User: What is the target, and where does the binder sit?

Reply: It is a helix-turn-helix domain-containing protein from Bifidobacterium, possibly just one domain of it. A nanobody sits against its helices and adjoining loops. Structures and outcomes here all come from computation, and no affinity is measured.

User: Here are the sequences, numbered sequentially along each chain rather than by an antibody scheme.

Target: MLFNMNELVHAGVNTNMKQWLADQHISYRALARILRISSSSVCKKVNGSVSWQADELHTLNRQFGLSADFVLGFCDKAKVLQPV

Starting nanobody: QVQLVESGGGSAQPGGSLRLSCAVSGSIFEIDTLGWFRQAPGKQRELVARITVEDGERNYADSVKGRFTISRDNGWNTVYLQSNSLKPEDSAVYYCNVIAAPSSTSPLETYWGQGTQVTVSS

Modelled complex:
Amino acid sequence: MLFNMNELVHAGVNTNMKQWLADQHISYRALARILRISSSSVCKKVNGSVSWQADELHTLNRQFGLSADFVLGFCDKAKVLQPV
Amino acid sequence: QVQLVESGGGSAQPGGSLRLSCAVSGSIFEIDTLGWFRQAPGKQRELVARITVEDGERNYADSVKGRFTISRDNGWNTVYLQSNSLKPEDSAVYYCNVIAAPSSTSPLETYWGQGTQVTVSS
Repeated sequence: MLFNMNELVHAGVNTNMKQWLADQHISYRALARILRISSSSVCKKVNGSVSWQADELHTLNRQFGLSADFVLGFCDKAKVLQPV
Repeated sequence: QVQLVESGGGSAQPGGSLRLSCAVSGSIFEIDTLGWFRQAPGKQRELVARITVEDGERNYADSVKGRFTISRDNGWNTVYLQSNSLKPEDSAVYYCNVIAAPSSTSPLETYWGQGTQVTVSS
């Protein structure tokens, strides 16, 4: 086995939301302010440690046009930001 | 609440320039970011450029780096996109976008303008 188990345990999970926020240059702090949750909660949800709540999925869809499937990781393609 | 009005679109020759403007008005307590997006027919809307207000950081899509420059006035009432060395593939509707809170008790929310057409002849 060539994997370093300590590095695997400490590596963050790259979720669709983590990559999307990086691509859009939206900070965790800004997202926390949009969702009305703490930056710590955003960090946990973006890293896959804590599940997204239904109201958060609705807000992400309303504000950014993101589907629940994309946010939850069931598909790889984001819907881009669009006027509602 | 927050209203955005784009202007400065139009036609250009390849290699030409256009300067887009976005007037930001309405009830605004805090602006987090300002940016420009574009959408060509049949394509997804894409980020072109963004300014983060807190640190002034500017970010550009790879396709426009070195050709487009985002800027703003001192009061953050207007954001600009200087679009140089235009190519036919830059043809799109360009939208201004702001993430802002209209009051001290409001969450940050996204706001969009109605768009301005940019057409670069081939």

Which target residues form the site?

Reply: D23, Q24, R29, A30, R33, I34, Q63 and F64 lie in helices, and H25, I26 and R36 in loops. All mutations are in the nanobody. Each candidate is built on and compared with the template, the best design so far.

User: What about E54->Q with L108->N? In CDR2, E54 forms a salt bridge with target R29. In CDR3, L108 rests against target A30, R33 and I34, with a backbone hydrogen bond to R33.

Reply: Predicted binding is weaker, and the candidate has no reliable placement. Removing a charge and making a hydrophobic contact polar could both contribute.

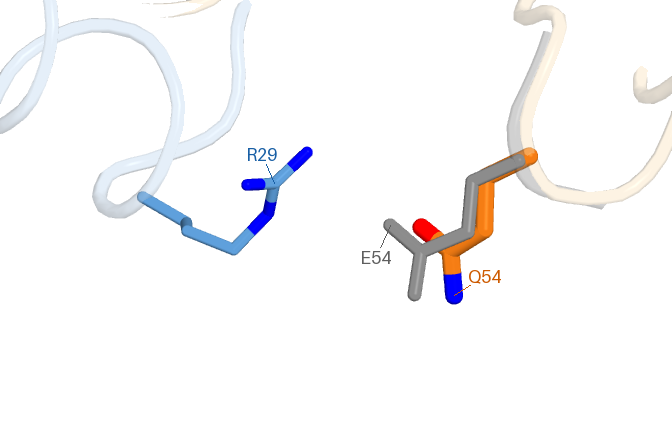
E54->Q overlaid on the template's pose near R29, with the old side chain gray, the new one orange and target residues blue. In every panel, a dashed line is a polar contact in that particular model; a bond that most other predictions lack is treated as absent in the text.

User: And P107->Y with L108->R? P107, also in CDR3, leans on target R36.

Reply: This is expected to hurt. The new contacts are uncertain, but an arginine may be repelled by target R33 and R36, and losing proline may loosen the loop.

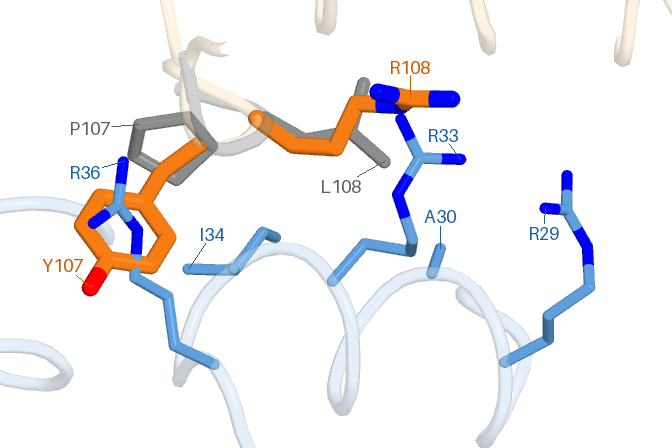
L108->R and P107->Y overlaid on the template's pose near R33, I34 and R36.

User: Suppose P107->N comes with D32->S, at the CDR1 aspartate that pairs with target R29.

Reply: The candidate is inferior by the score, with no dependable pose. Serine cannot form a salt bridge and asparagine lacks proline's rigidity, so either could be responsible.

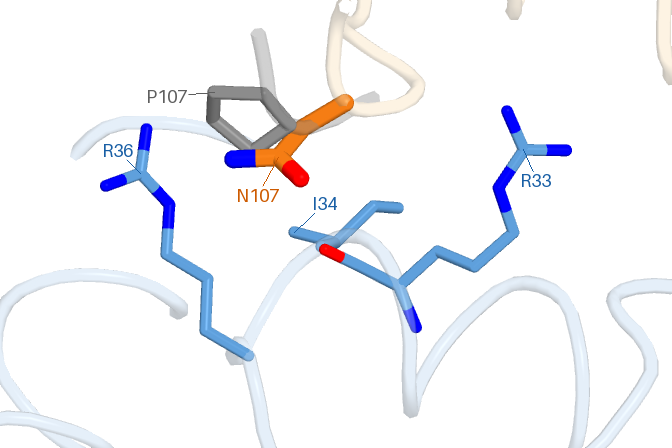
P107->N near target R33, I34 and R36.

User: How do P107->E and L108->M fare, at the contacts with target R36 and the A30, R33, I34 patch?

Reply: They are predicted to destabilize the complex, and the docking is unresolved. Glutamate might complement the arginines and methionine stays hydrophobic, so perhaps shape matters more here.

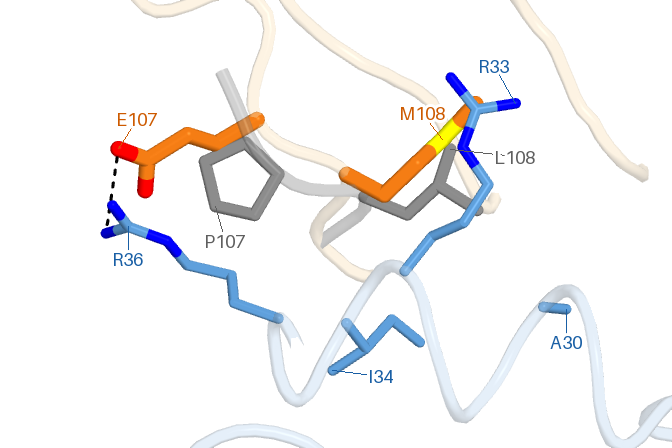
L108->M and P107->E near target A30, R33, I34 and R36.

User: What if E54->K replaces a partner of target R29, while L108->I alters the contact with that patch?

Reply: The candidate is predicted to bind worse and finds no clear position. Lysine probably repels R29, and isoleucine branches closer to the backbone than leucine, but their effects cannot be separated.

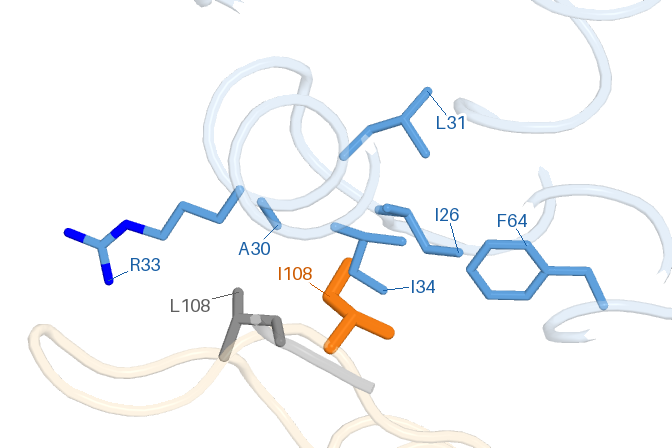
L108->I near target A30, R33 and I34.

User: Consider D32->W, again opposite target R29, with N59->T. In CDR2, N59 touches and hydrogen-bonds to target H25.

Reply: Predicted binding weakens, with no trustworthy pose. Tryptophan may crowd the helix, and threonine may be too short to reach H25.

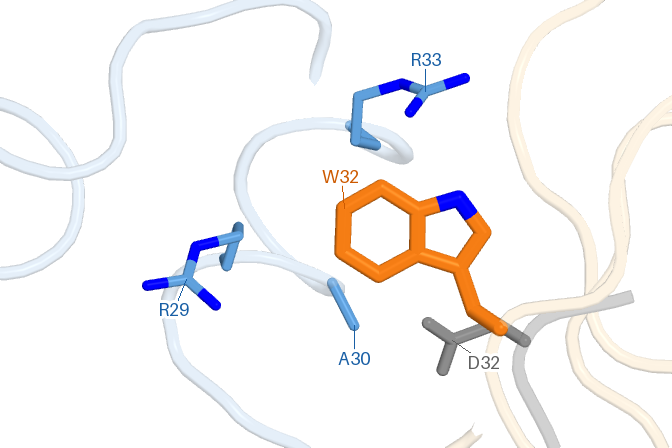
D32->W near target R29, A30 and R33.

User: What does T52->H do? This CDR2 threonine has no consistent target contact.

Reply: It is expected to help. H52 hydrogen-bonds to the backbone of target H25, probably because histidine reaches farther than threonine. The gain belongs to this single mutation, and the candidate becomes the template.

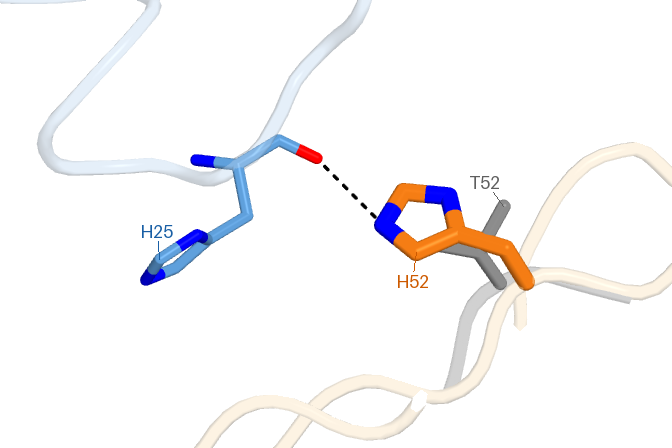
T52->H beside target H25.

User: On that template, how about L108->F, where leucine still meets target A30, R33 and I34?

Reply: Predicted binding is far weaker, and the placement is uncertain. The rigid ring may fit poorly with the loop as it stands.

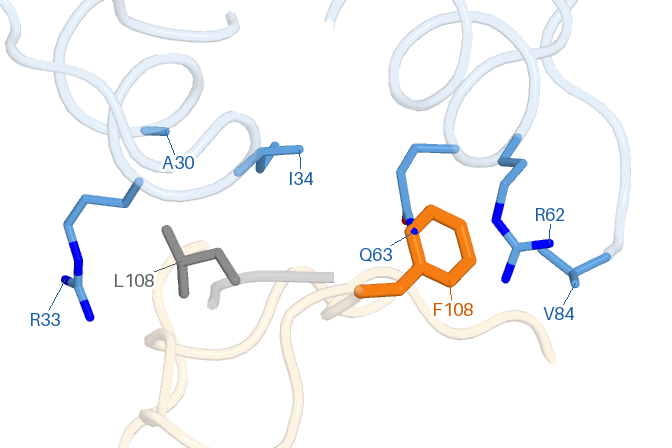
L108->F overlaid on the template's pose near A30, R33 and I34.

User: And F29->Y with T110->N? The nanobody's F29, in CDR1, makes no lasting contact. T110, in CDR3, hydrogen-bonds to target Q63 through backbone and side-chain atoms and lies against F64.

Reply: The pair is expected to hurt badly. Without a reliable pose, a disturbed CDR1 cannot be told apart from an altered fit at Q63 and F64.

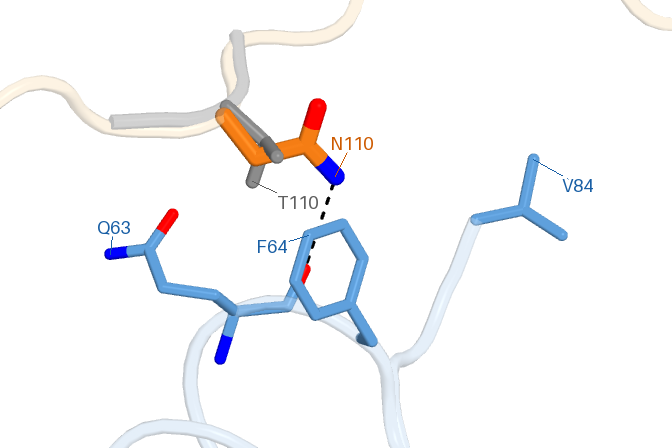
T110->N near target Q63 and F64.

User: What about L108->F with T110->N, changing the contacts at both target I34 and Q63?

Reply: This candidate is far inferior by the score and has no settled pose. Asparagine does not rescue the phenylalanine substitution here.

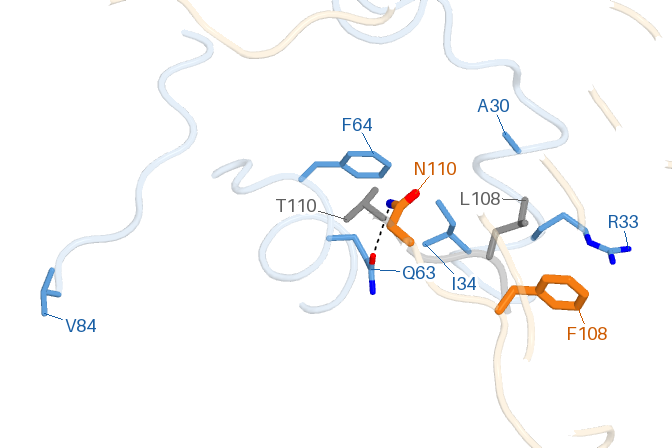
T110->N and L108->F near target R33, I34, Q63 and F64.

User: Suppose L108->F, at the I34 patch, is paired with F29->Y, which starts without a steady contact.

Reply: It is predicted to bind much worse, again with uncertain docking. The result resembles L108->F alone, so it says little about tyrosine.

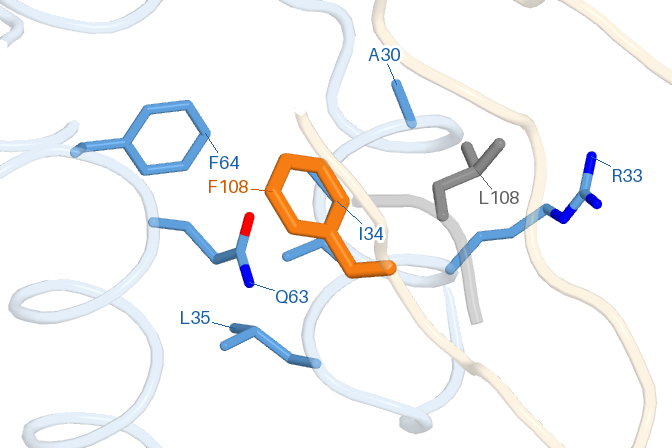
L108->F overlaid on the template's pose near A30, R33 and I34.

User: How does D32->I fare? In this template, D32 only grazes target R29 and A30.

Reply: It is predicted to destabilize the complex greatly, leaving no credible pose. Such light contact does not explain that. Aspartate may offset the nearby positive charge or support CDR1's shape, consistent with the serine and tryptophan candidates.

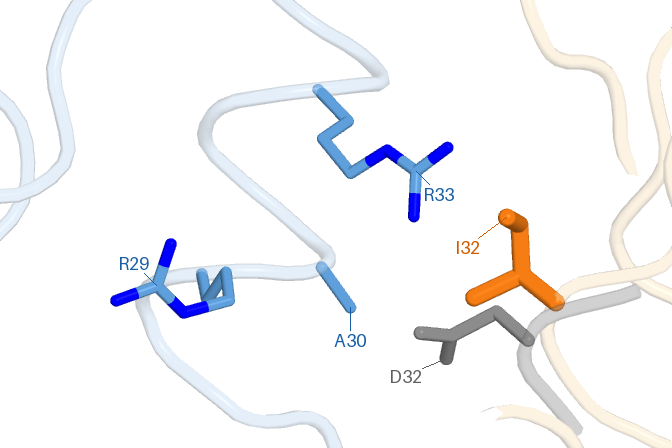
D32->I near target R29, A30 and R33.

User: And T33->S with L108->F? The nanobody's T33, in CDR1, has no regular contact, while L108 sits on the I34 patch.

Reply: Predicted binding is much weaker, and no placement is convincing. L108->F could account for that, leaving serine's effect unknown.

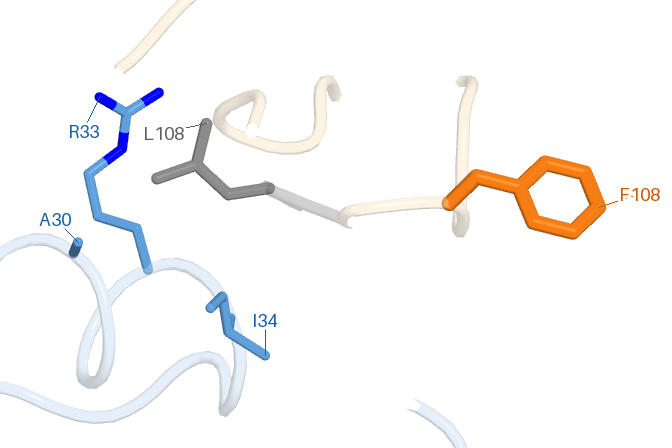
L108->F overlaid on the template's pose near A30, R33 and I34.

User: What about T110->H, replacing the threonine against target Q63 and F64?

Reply: By the score, it is greatly inferior. Its contacts are unresolved, but the ring may be too bulky to preserve the close hydrogen bonding with Q63.

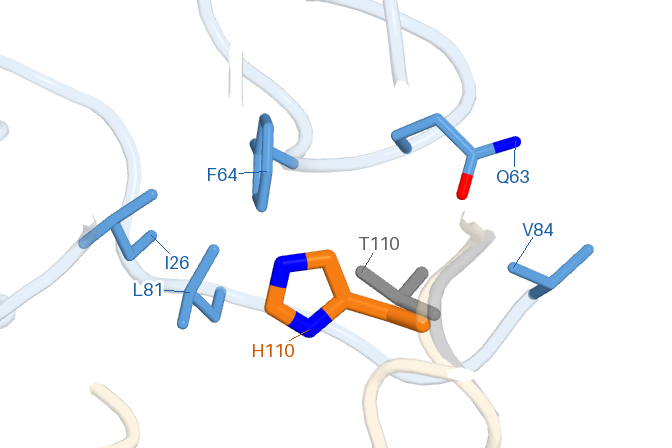
T110->H near target Q63 and F64.

User: How about P102->T with L108->F? P102, in CDR3, has no steady contact, and L108 touches target A30, R33 and I34.

Reply: The candidate is predicted to bind better and becomes the template. F108 lies against R33 and I34 and keeps the backbone hydrogen bond to R33, while T102 makes no persistent contact. Since L108->F alone is expected to hurt on the same template, P102->T makes the difference in this pairing. Removing proline may let the loop accommodate the ring, although threonine is untested alone.

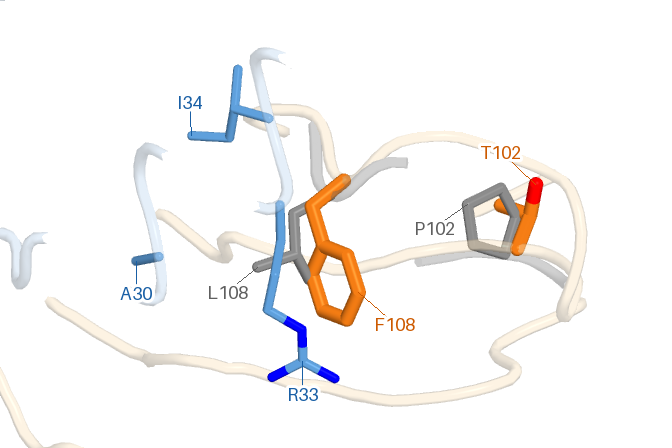
L108->F and P102->T, with target A30, R33 and I34.

User: On this template, what do T33->S and T110->N do? T33 still lacks a steady contact, and T110 still meets target Q63 and F64.

Reply: Together they are predicted to stabilize the complex, and both carry forward. N110 retains the hydrogen bonding to Q63 but loses the F64 contact, and S33 gains no stable partner. Framework contacts also disappear, from nanobody F37, Q44 and W112 to target L81, V80 and P83, respectively.

These contacts do not explain the gain, and neither mutation can be credited alone. Both appear earlier in candidates predicted to bind much worse, so the surrounding sequence probably matters.

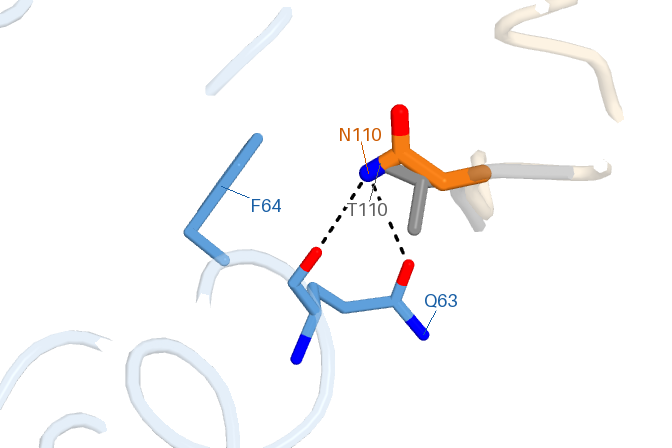
T110->N near target Q63 and F64.

User: Take S106->T with E109->L, both in CDR3. S106 brushes target R33 and R36, and E109 rests against Q63.

Reply: A large drop in binding is predicted, with no dependable pose. Leucine may suit these polar surroundings poorly, or threonine's branch may strain the loop.

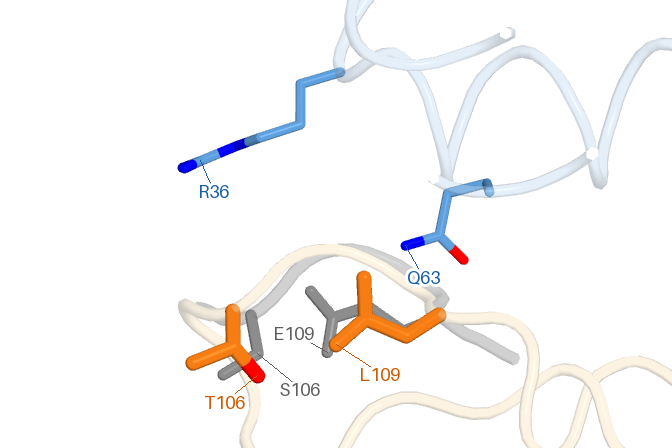
E109->L and S106->T near target R36 and Q63.

User: And E54->W with A101->Y? E54 still pairs with target R29, and A101, in CDR3, lightly touches R33.

Reply: These are expected to hurt severely, and the docking is uncertain. Tryptophan removes the negative charge, as glutamine and lysine do, while tyrosine may crowd R33.

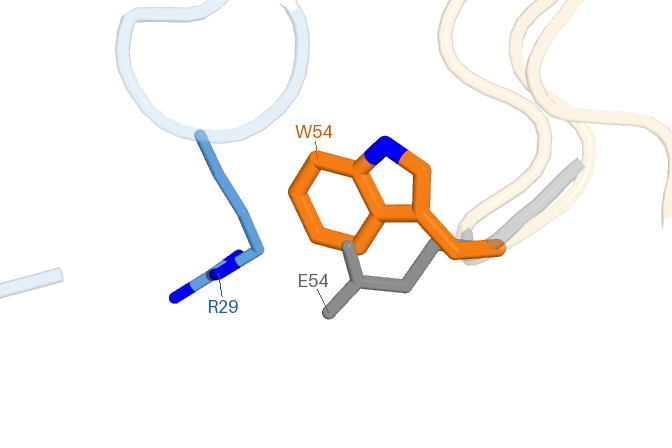
E54->W overlaid on the template's pose near R29.

User: What about A101->G with F108->L? A101 skims target R33, and F108 now covers A30, R33 and I34.

Reply: Predicted binding is weaker, so the template stays. L108 keeps the same partners and backbone bond, while G101 has no steady contact. Nanobody N110 gains contact with target F64 but loses a hydrogen bond to Q63. Leucine may fill this loop's space less well, or glycine may add too much flexibility.

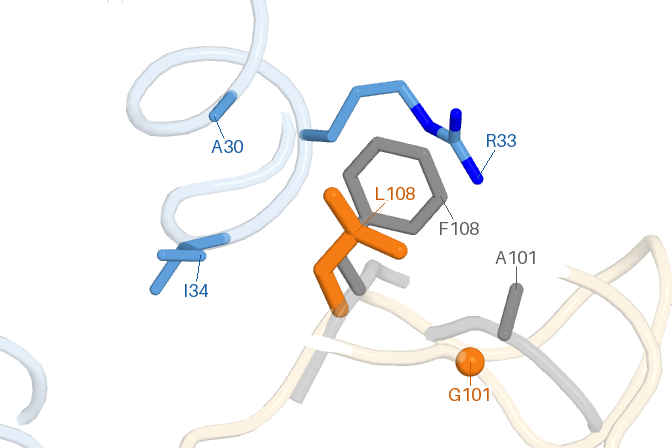
F108->L and A101->G near target A30, R33 and I34.

User: Which design is best overall?

Reply: It carries T33->S, T52->H, P102->T, L108->F and T110->N. It is predicted to bind far better than the start, with a confidently modelled interface.

Final nanobody: QVQLVESGGGSAQPGGSLRLSCAVSGSIFEIDSLGWFRQAPGKQRELVARIHVEDGERNYADSVKGRFTISRDNGWNTVYLQSNSLKPEDSAVYYCNVIAATSSTSPFENYWGQGTQVTVSS

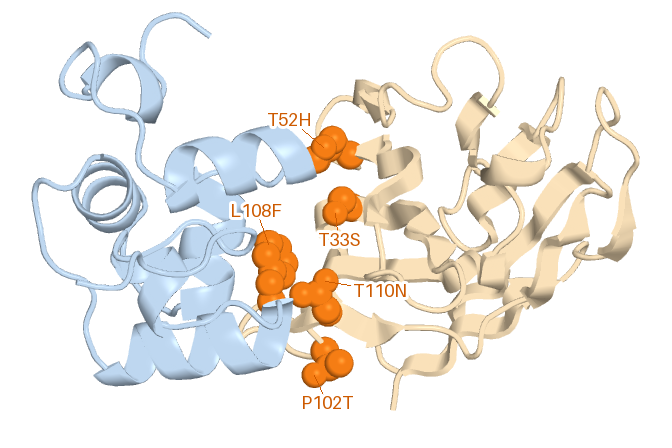
The whole final complex, with the target pale blue, the nanobody pale orange and the changed side chains as orange spheres.

User: What does this target want from a binder?

Reply: The predictions favor acidic side chains facing its arginines, with nanobody E30 pairing with R33, E54 with R29, and D32 kept nearby. They also favor hydrogen bonds to exposed backbone, from nanobody R50 to Q24 and from H52 to H25, with L47 and N59 resting against those same target residues.

In CDR3, T105 and P107 engage target R36, and a hydrophobic residue at 108 covers A30, R33 and I34. Phenylalanine is favored there only alongside P102->T, among the combinations tried. Target Q63 suits contact from E109 and a compact polar residue at 110, either threonine or, in the final context, asparagine.

The clearest things to avoid are isoleucine at 32 and histidine at 110. Removing the charge at 54, replacing P107 or making 108 polar also looks unfavorable, though that evidence comes only from paired mutations.